Mutating a nanobody against an Eggerthella YlxR family protein

A glutamate stands out on one helix of this site, its negative charge next to a greasy stretch of leucine, methionine and valine. The target is a YlxR family protein from an unclassified Eggerthella, possibly a single domain of it, and the binder is a nanobody, numbered sequentially along its chain. All structures and binding outcomes here are predictions, untested by experiment.

Target sequence: MEKRTKQRTCIECRKACQKGELIRIVRTPDGQVEYDPSGKANGRGAYLCSLACLEKALQTHKLDKALRMKVNEEDNERIAQEVMSAVLD

Starting nanobody: EVQLQESGGGLVQAGGSLRLSCAASGSVSSNDTFGWYRQAPGKQREVVAVIFSLGNTYYVDSVKGRFTISRDNAKNTVYLQMNSLKPEDTAVYYCNVNFATGINDQEWGKGTLVTVSS

Structure prediction before any mutation:
């Protein structure tokens, strides 16, 4: 018996994907923005389906609206680094 | 089916330069993201540099200002220009492509060794 995996929508291209097929970016309760590889971190989440969508979302500030916070360039650089390091795993 | 072939590695003295190339065979898209990763002896593989489809680049802090990633879409080739090399840069360097079809869709090259002597 397999559990049904919930779908989430990419904020850039609007494709619906399984959660394991998405990059989750989270606004934590303490107001930080982070890449969430586990999918279980507390906070408001935004989802992206590929590195191409991540690039476009960062460049056009779509995370600001999705997370209801200001996401600055230092945050963008850290998020990109975290996601690209996670490509290894 | 995509295959990646790195070249340009070798032995170089500290302060020197090398240019790595990664030739992609098969179907790659201008929307795909390319990167260079490295693994030093006894260490985990780490990101070095990434170039996205729109040309934005990202570098690990330890190589900023010294390394430059670039791509030539006409040749399906990605480059890493490595200047001011340090012994700490000694590693096997791997090319990676992450396809625009999904975050889990990727391929790796077999790697090229860079040795930097003091």
């Amino acid at each position: 018996m397999e559990k049904r995996t919930k779908q989430r929508t990419c904020i850039e291209c609007r494709k619906a994907c399984q959660k394991g097929e998405l990059i989750r970016i989270v606004r934590t309760p303490d107001g930080q923005v982070e890449y969430d590889p586990s999918g279980k971190a507390n906070g408001r989440g935004a989802y992206l389906c590929s590195l191409a969508c991540l690039e476009k979302a960062l460049q056009t500030h779509k995370l600001d609206k999705a997370l209801r916070m200001k996401v600055n360039e230092e945050d963008n650089e850290r998020i990109a680094q975290e996601v690209m390091s996670a490509v290894l795993d | 089916e995509v295959q990646l072939q790195e070249s340009g590695g070798g032995l170089v003295q500290a302060g020197g330069s090398l240019r790595l190339s990664c030739a992609a065979s098969g179907s790659v898209s201008s929307n795909d993201t390319f990167g260079w990763y490295r693994q030093a002896p006894g260490k985990q593989r780490e990101v070095v540099a990434v170039i996205f489809s729109l040309g934005n680049t990202y570098y690990v802090d330890s190589v900023k200002g010294r390394f430059t990633i670039s791509r030539d879409n006409a040749k399906n080739t990605v480059y890493l220009q490595m200047n001011s090399l340090k012994p700490e840069d000694t590693a096997v360097y791997y090319c990676n492509v992450n396809f625009a079809t999904g975050i889990n869709d990727q391929e790796w090259g077999k790697g090229t060794l860079v040795t930097v002597s003091s």

At the start, the binder's CDR2 lay against that glutamate, target E55, and against target L51 and M84. CDR3 reached target I23 and C49, while framework residues Y37, R45 and W108 covered target L88. Each round mutated the binder and was compared with the parent sequence, the best design up to then.

Round 1. T33→A + N98→H, in CDR1 and CDR3, was computed to be strongly unfavorable. Both original residues rested on target L51. Alanine hardly reached it, while histidine kept it and added target V87. Binder N56 and N104 also lost hydrogen bonds, suggesting a disturbance beyond the mutated sites.

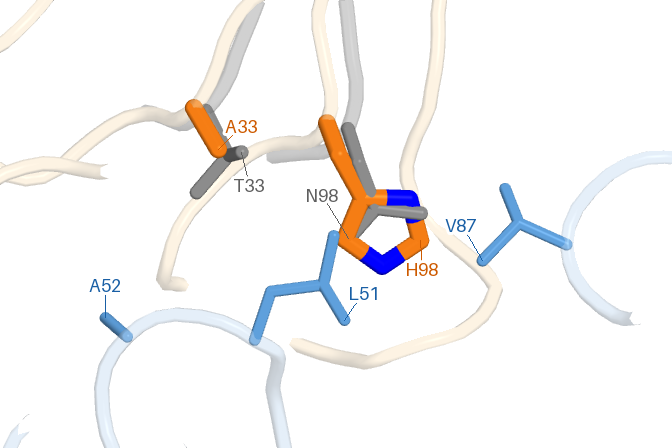
T33→A + N98→H near target L51, A52 and V87, with old side chains gray, new ones orange and target residues blue. Each close-up shows one of several predicted models, with close polar atoms joined by dashes; the description keeps to bonds found in a majority of the models.

Round 2. With S53→Y + L54→Q in CDR2, predicted affinity was lower. Both original residues hydrogen-bonded to target E55 through their backbones, and serine also through its hydroxyl. Tyrosine lay on target A52 instead, and glutamine only grazed target K56 and Q59, so neither engaged the glutamate.

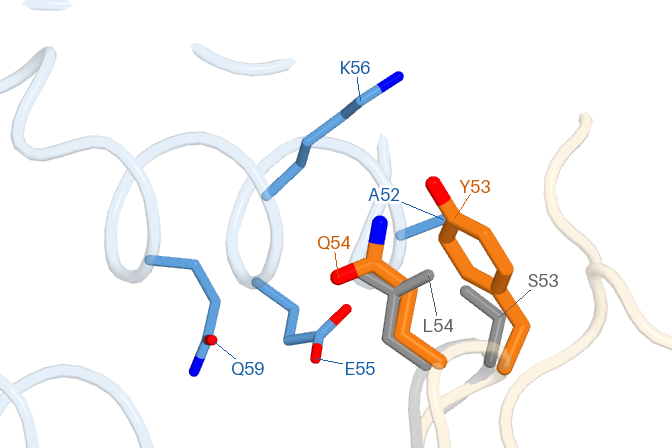
S53→Y + L54→Q beside target A52, E55, K56 and Q59.

Round 3. V50→A + F52→N, also in CDR2, was predicted to be severely deleterious, and no reliable pose emerged. Valine had touched target M84, and phenylalanine had spanned target L51, E55 and M84. Shrinking both probably left too little nonpolar surface to cover this patch.

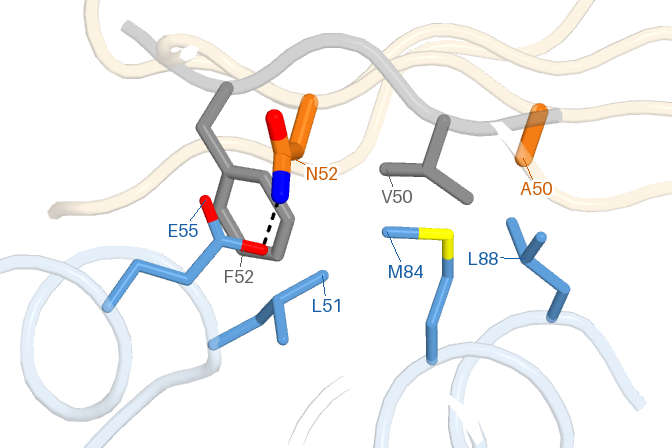
V50→A + F52→N with target L51, E55 and M84.

Round 4. T33→V + I103→W was predicted to be neutral. Valine, shaped like threonine, still met target L51. In CDR3, tryptophan kept the backbone hydrogen bond to target C49 and traded target E21 and L51 for Y35, S50, V83, A86 and V87. The broader footprint brought no net gain, and the parent sequence stayed.

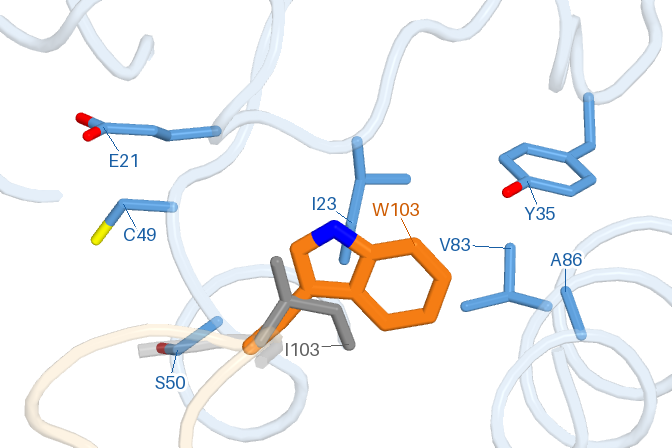
I103→W among target I23, Y35, C49, V83 and A86.

Round 5. N56→S + Y58→F in CDR2 left predicted affinity about the same and was not kept. Serine preserved asparagine's hydrogen bonds to target E55 and Q59. Phenylalanine stayed on target M84 and added Q81, so the tyrosine hydroxyl appeared dispensable.

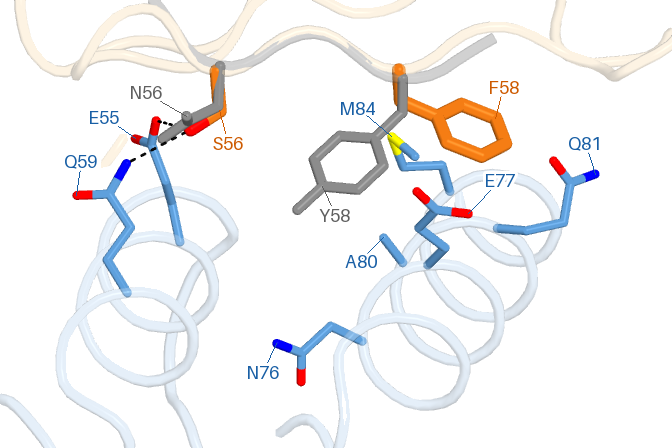
N56→S + Y58→F facing target E55, Q59, Q81 and M84.

Round 6. V50→M + Y58→E was computed to be unfavorable. Methionine added target L51 to valine's contact with M84, but binder F52 lost its own hold on M84. Glutamate hydrogen-bonded to target Q81 yet sat near target E77. Crowding or repulsion between like charges could explain the loss.

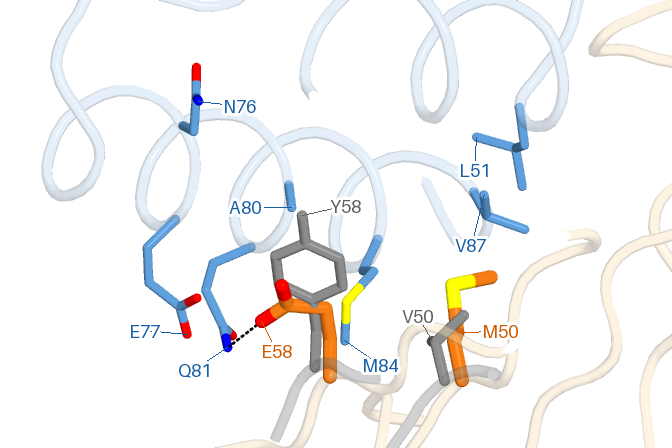
V50→M + Y58→E near target L51, E77, Q81 and M84.

Round 7. L54→I + Y58→R was predicted to be beneficial and became the parent sequence. Arginine retained tyrosine's contact with target M84, added A80, and formed salt bridges with target E55 and E77. Isoleucine lay along target E55, K56 and Q59, and binder Y59 gained a backbone hydrogen bond to target Q81. Binder positions 53 and 54 lost their hydrogen bonds to E55. Charge pairing plausibly compensated, although neither mutation was tested alone.

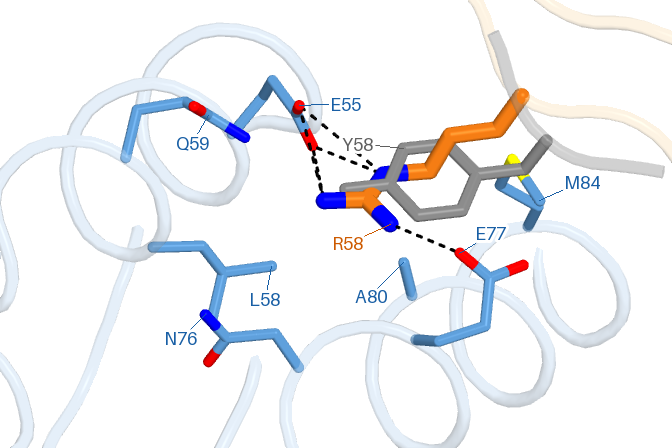
Y58→R with target E55, E77, A80 and M84.

Round 8. Predicted affinity was far lower for F52→I + R58→Q, which could not be docked with confidence. The pair removed both the ring over target L51 and M84 and the positive charge between target E55 and E77. Either loss might have been responsible.

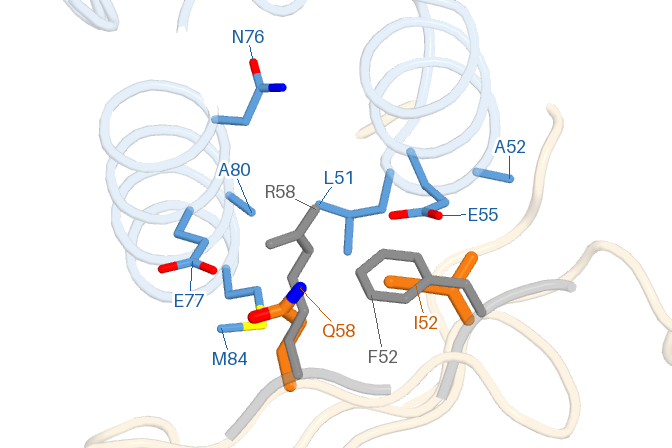
F52→I + R58→Q near target L51, E55, E77 and M84.

Round 9. F52→N + I103→W was computed to be highly unfavorable, again without a dependable pose. Isoleucine had sat against target I23 and L51. Because tryptophan was tolerated there in round 4, albeit in another background, suspicion fell on the small, polar asparagine replacing phenylalanine.

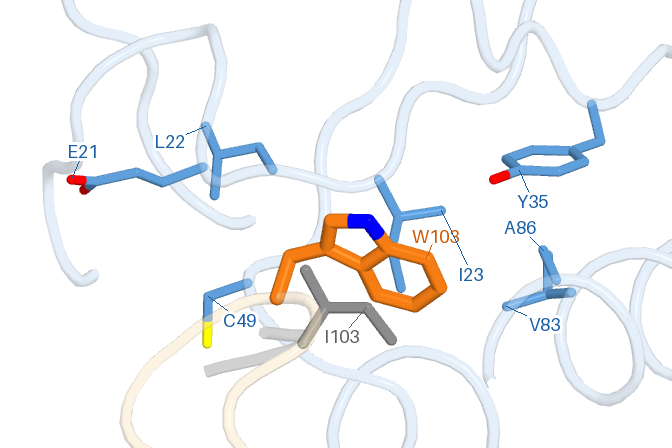
I103→W with target I23, Y35, C49 and V83.

Round 10. F52→R + I54→R was predicted to be strongly deleterious, and the binding mode was uncertain. Arginines might seem suited to target E55, but phenylalanine had also covered the nonpolar L51 and M84, and isoleucine had touched the positive target K56. Both spots may be poor places for a charge.

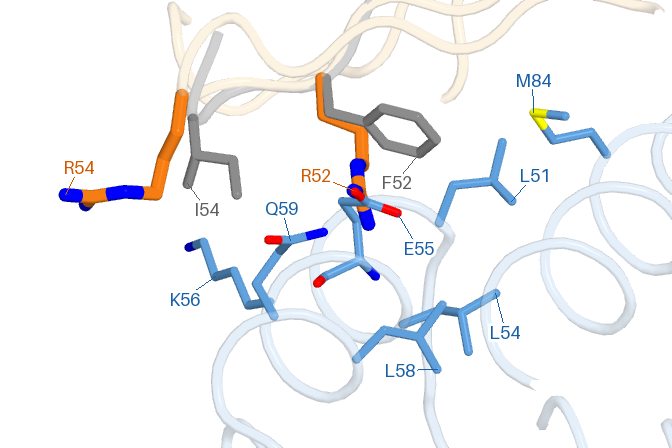
F52→R + I54→R, laid onto the parent sequence's pose, near target L51, E55, K56 and M84.

Round 11. For R58→P + Y59→H in CDR2, predicted affinity was much lower. Proline still touched target M84 but offered nothing in place of the salt bridges. Histidine lost the backbone hydrogen bond to target Q81, perhaps because the rigid proline next door distorted the strand.

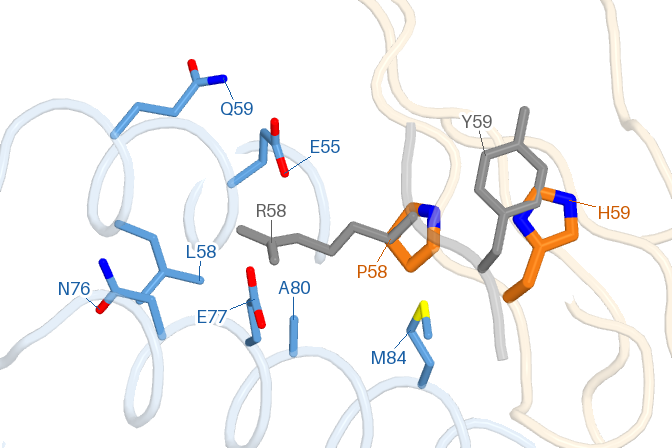
R58→P + Y59→H beside target E55, E77 and M84.

Round 12. F52→T + Y59→W was computed to be very unfavorable. Tryptophan preserved the backbone bond to target Q81, whereas threonine reached only target E55 and no longer L51 or M84. That lost hydrophobic cover was the likelier cause.

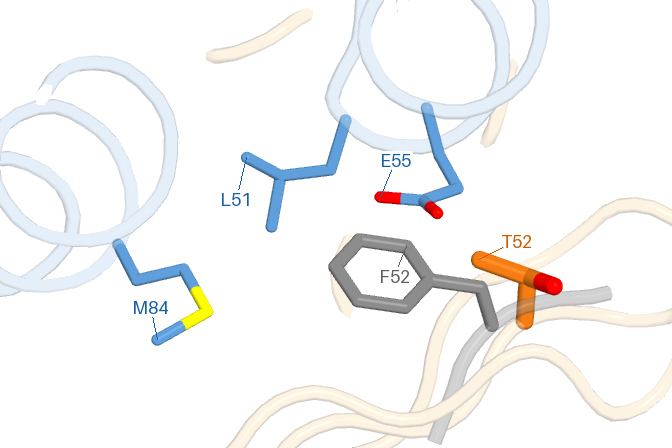
F52→T with target L51, E55 and M84.

Round 13. T33→S + N98→R was predicted to be deleterious. Serine merely brushed target L51, while arginine kept asparagine's contact there and extended to target V87. Binder I103 came off L51. As in round 1, shrinking position 33 while enlarging 98 seemed to fit this leucine poorly.

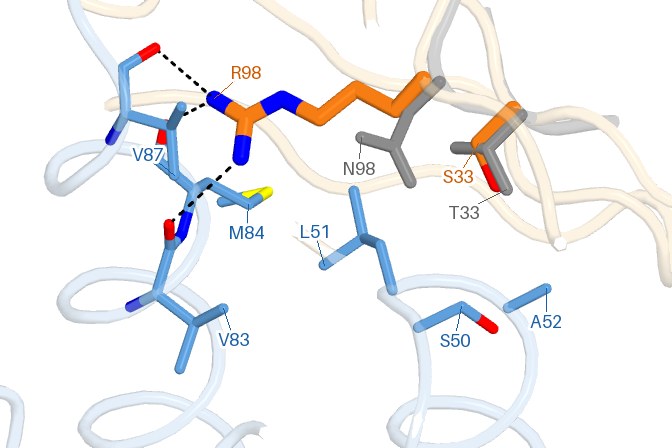
T33→S + N98→R around target L51, A52 and V87.

Round 14. F52→W + Q106→W gave lower predicted affinity. The larger ring at 52 kept target E55 and M84 but exchanged packing on L51 for a hydrogen bond to its backbone, and binder I54 left target K56 and Q59. In CDR3, W106 leaned on target V87 without glutamine's bond to that residue's backbone. Extra bulk apparently could not replace the original fit.

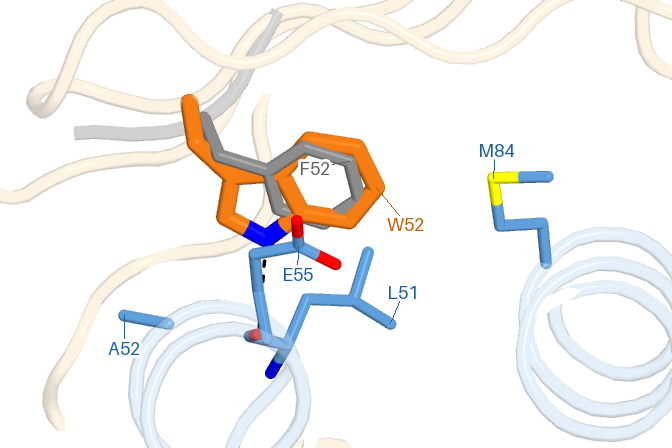
F52→W with target L51, A52, E55 and M84.

Round 15. G102→Y + N104→D in CDR3 was computed to be unfavorable. Both original residues had only skimmed the target. Tyrosine settled on target E21, and aspartate found no stable partner. These contacts do not explain the decline.

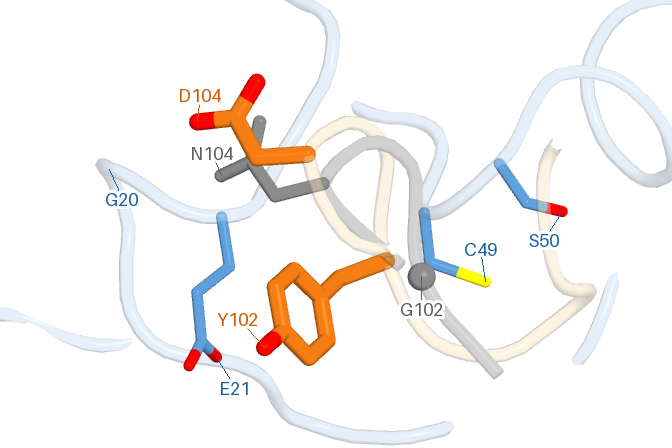
G102→Y + N104→D near target G20, E21, C49 and S50.

Round 16. Predicted affinity was higher with N56→S + N104→R, which became the parent sequence. Serine maintained the hydrogen bond to target E55. Where N104 had scarcely met target G20 and E21, arginine hydrogen-bonded to the backbone of target A86 and lay against the acidic D89. The new contacts pointed to arginine, but the pair was not separated.

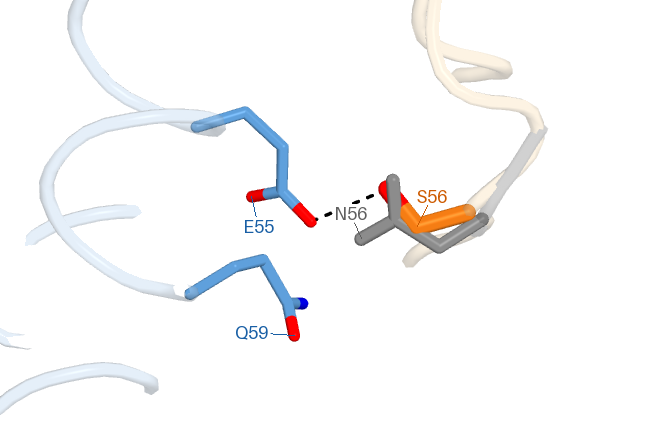
N56→S beside target E55 and Q59.

Round 17. G102→K + R104→F was predicted to be neutral and was not adopted. Neither new side chain held a lasting contact, while binder I103 gained target E21 and L22. That gain may have offset losing target A86 and D89; in any case, R104 did not look essential.

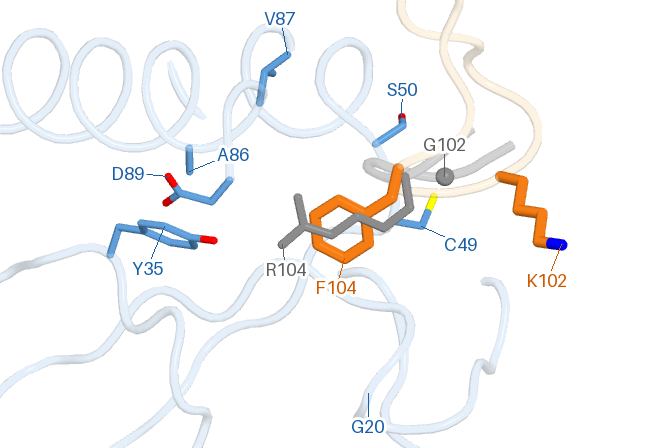
G102→K + R104→F near target C49, S50, A86 and D89.

Round 18. F52→H + R58→M was predicted to be sharply deleterious. Histidine kept target L51 and E55 but not M84. Methionine touched target Q81 and M84 without forming salt bridges, and binder K64 lost its own to target E77. Nonpolar packing and charge pairing probably suffered together.

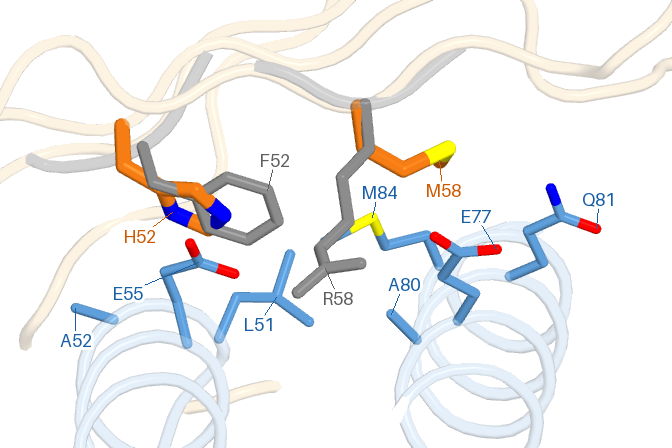
F52→H + R58→M with target L51, E55, E77 and M84.

The best design came from round 16 and carried L54→I + N56→S + Y58→R + N104→R. Its interface was modelled with confidence, and its predicted affinity was far higher than that of the starting nanobody.

Final nanobody: EVQLQESGGGLVQAGGSLRLSCAASGSVSSNDTFGWYRQAPGKQREVVAVIFSIGSTRYVDSVKGRFTISRDNAKNTVYLQMNSLKPEDTAVYYCNVNFATGIRDQEWGKGTLVTVSS

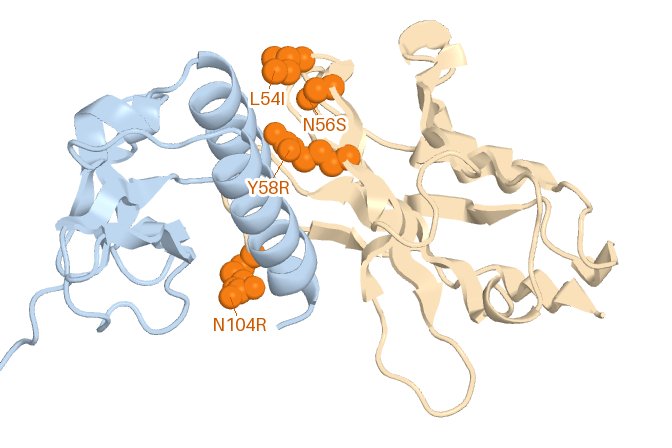
The final complex, with the target pale blue, the binder pale orange and the side chains that differ from the start as orange spheres.

The predictions favor a binder that covers the target's nonpolar patch and pairs with the glutamates beside it. They favor phenylalanine at binder position 52, across target L51 and M84; every replacement fared worse, though always alongside another mutation. At binder 58 they favor arginine, which reached target E55 and E77, with isoleucine at 54 and a small hydrogen-bonding residue at 56. Binder 33 suited threonine or valine, 103 accepted isoleucine or tryptophan with its backbone bonded to target C49, and arginine at 104 was a reasonable option. Framework Y37, R45 and W108, never varied, covered target L88.

The predictions argue against glutamate or loss of the positive charge at binder 58, small or polar residues at 52, and shrinking 33 while enlarging 98. Added bulk or added contacts did not in themselves bring higher predicted affinity.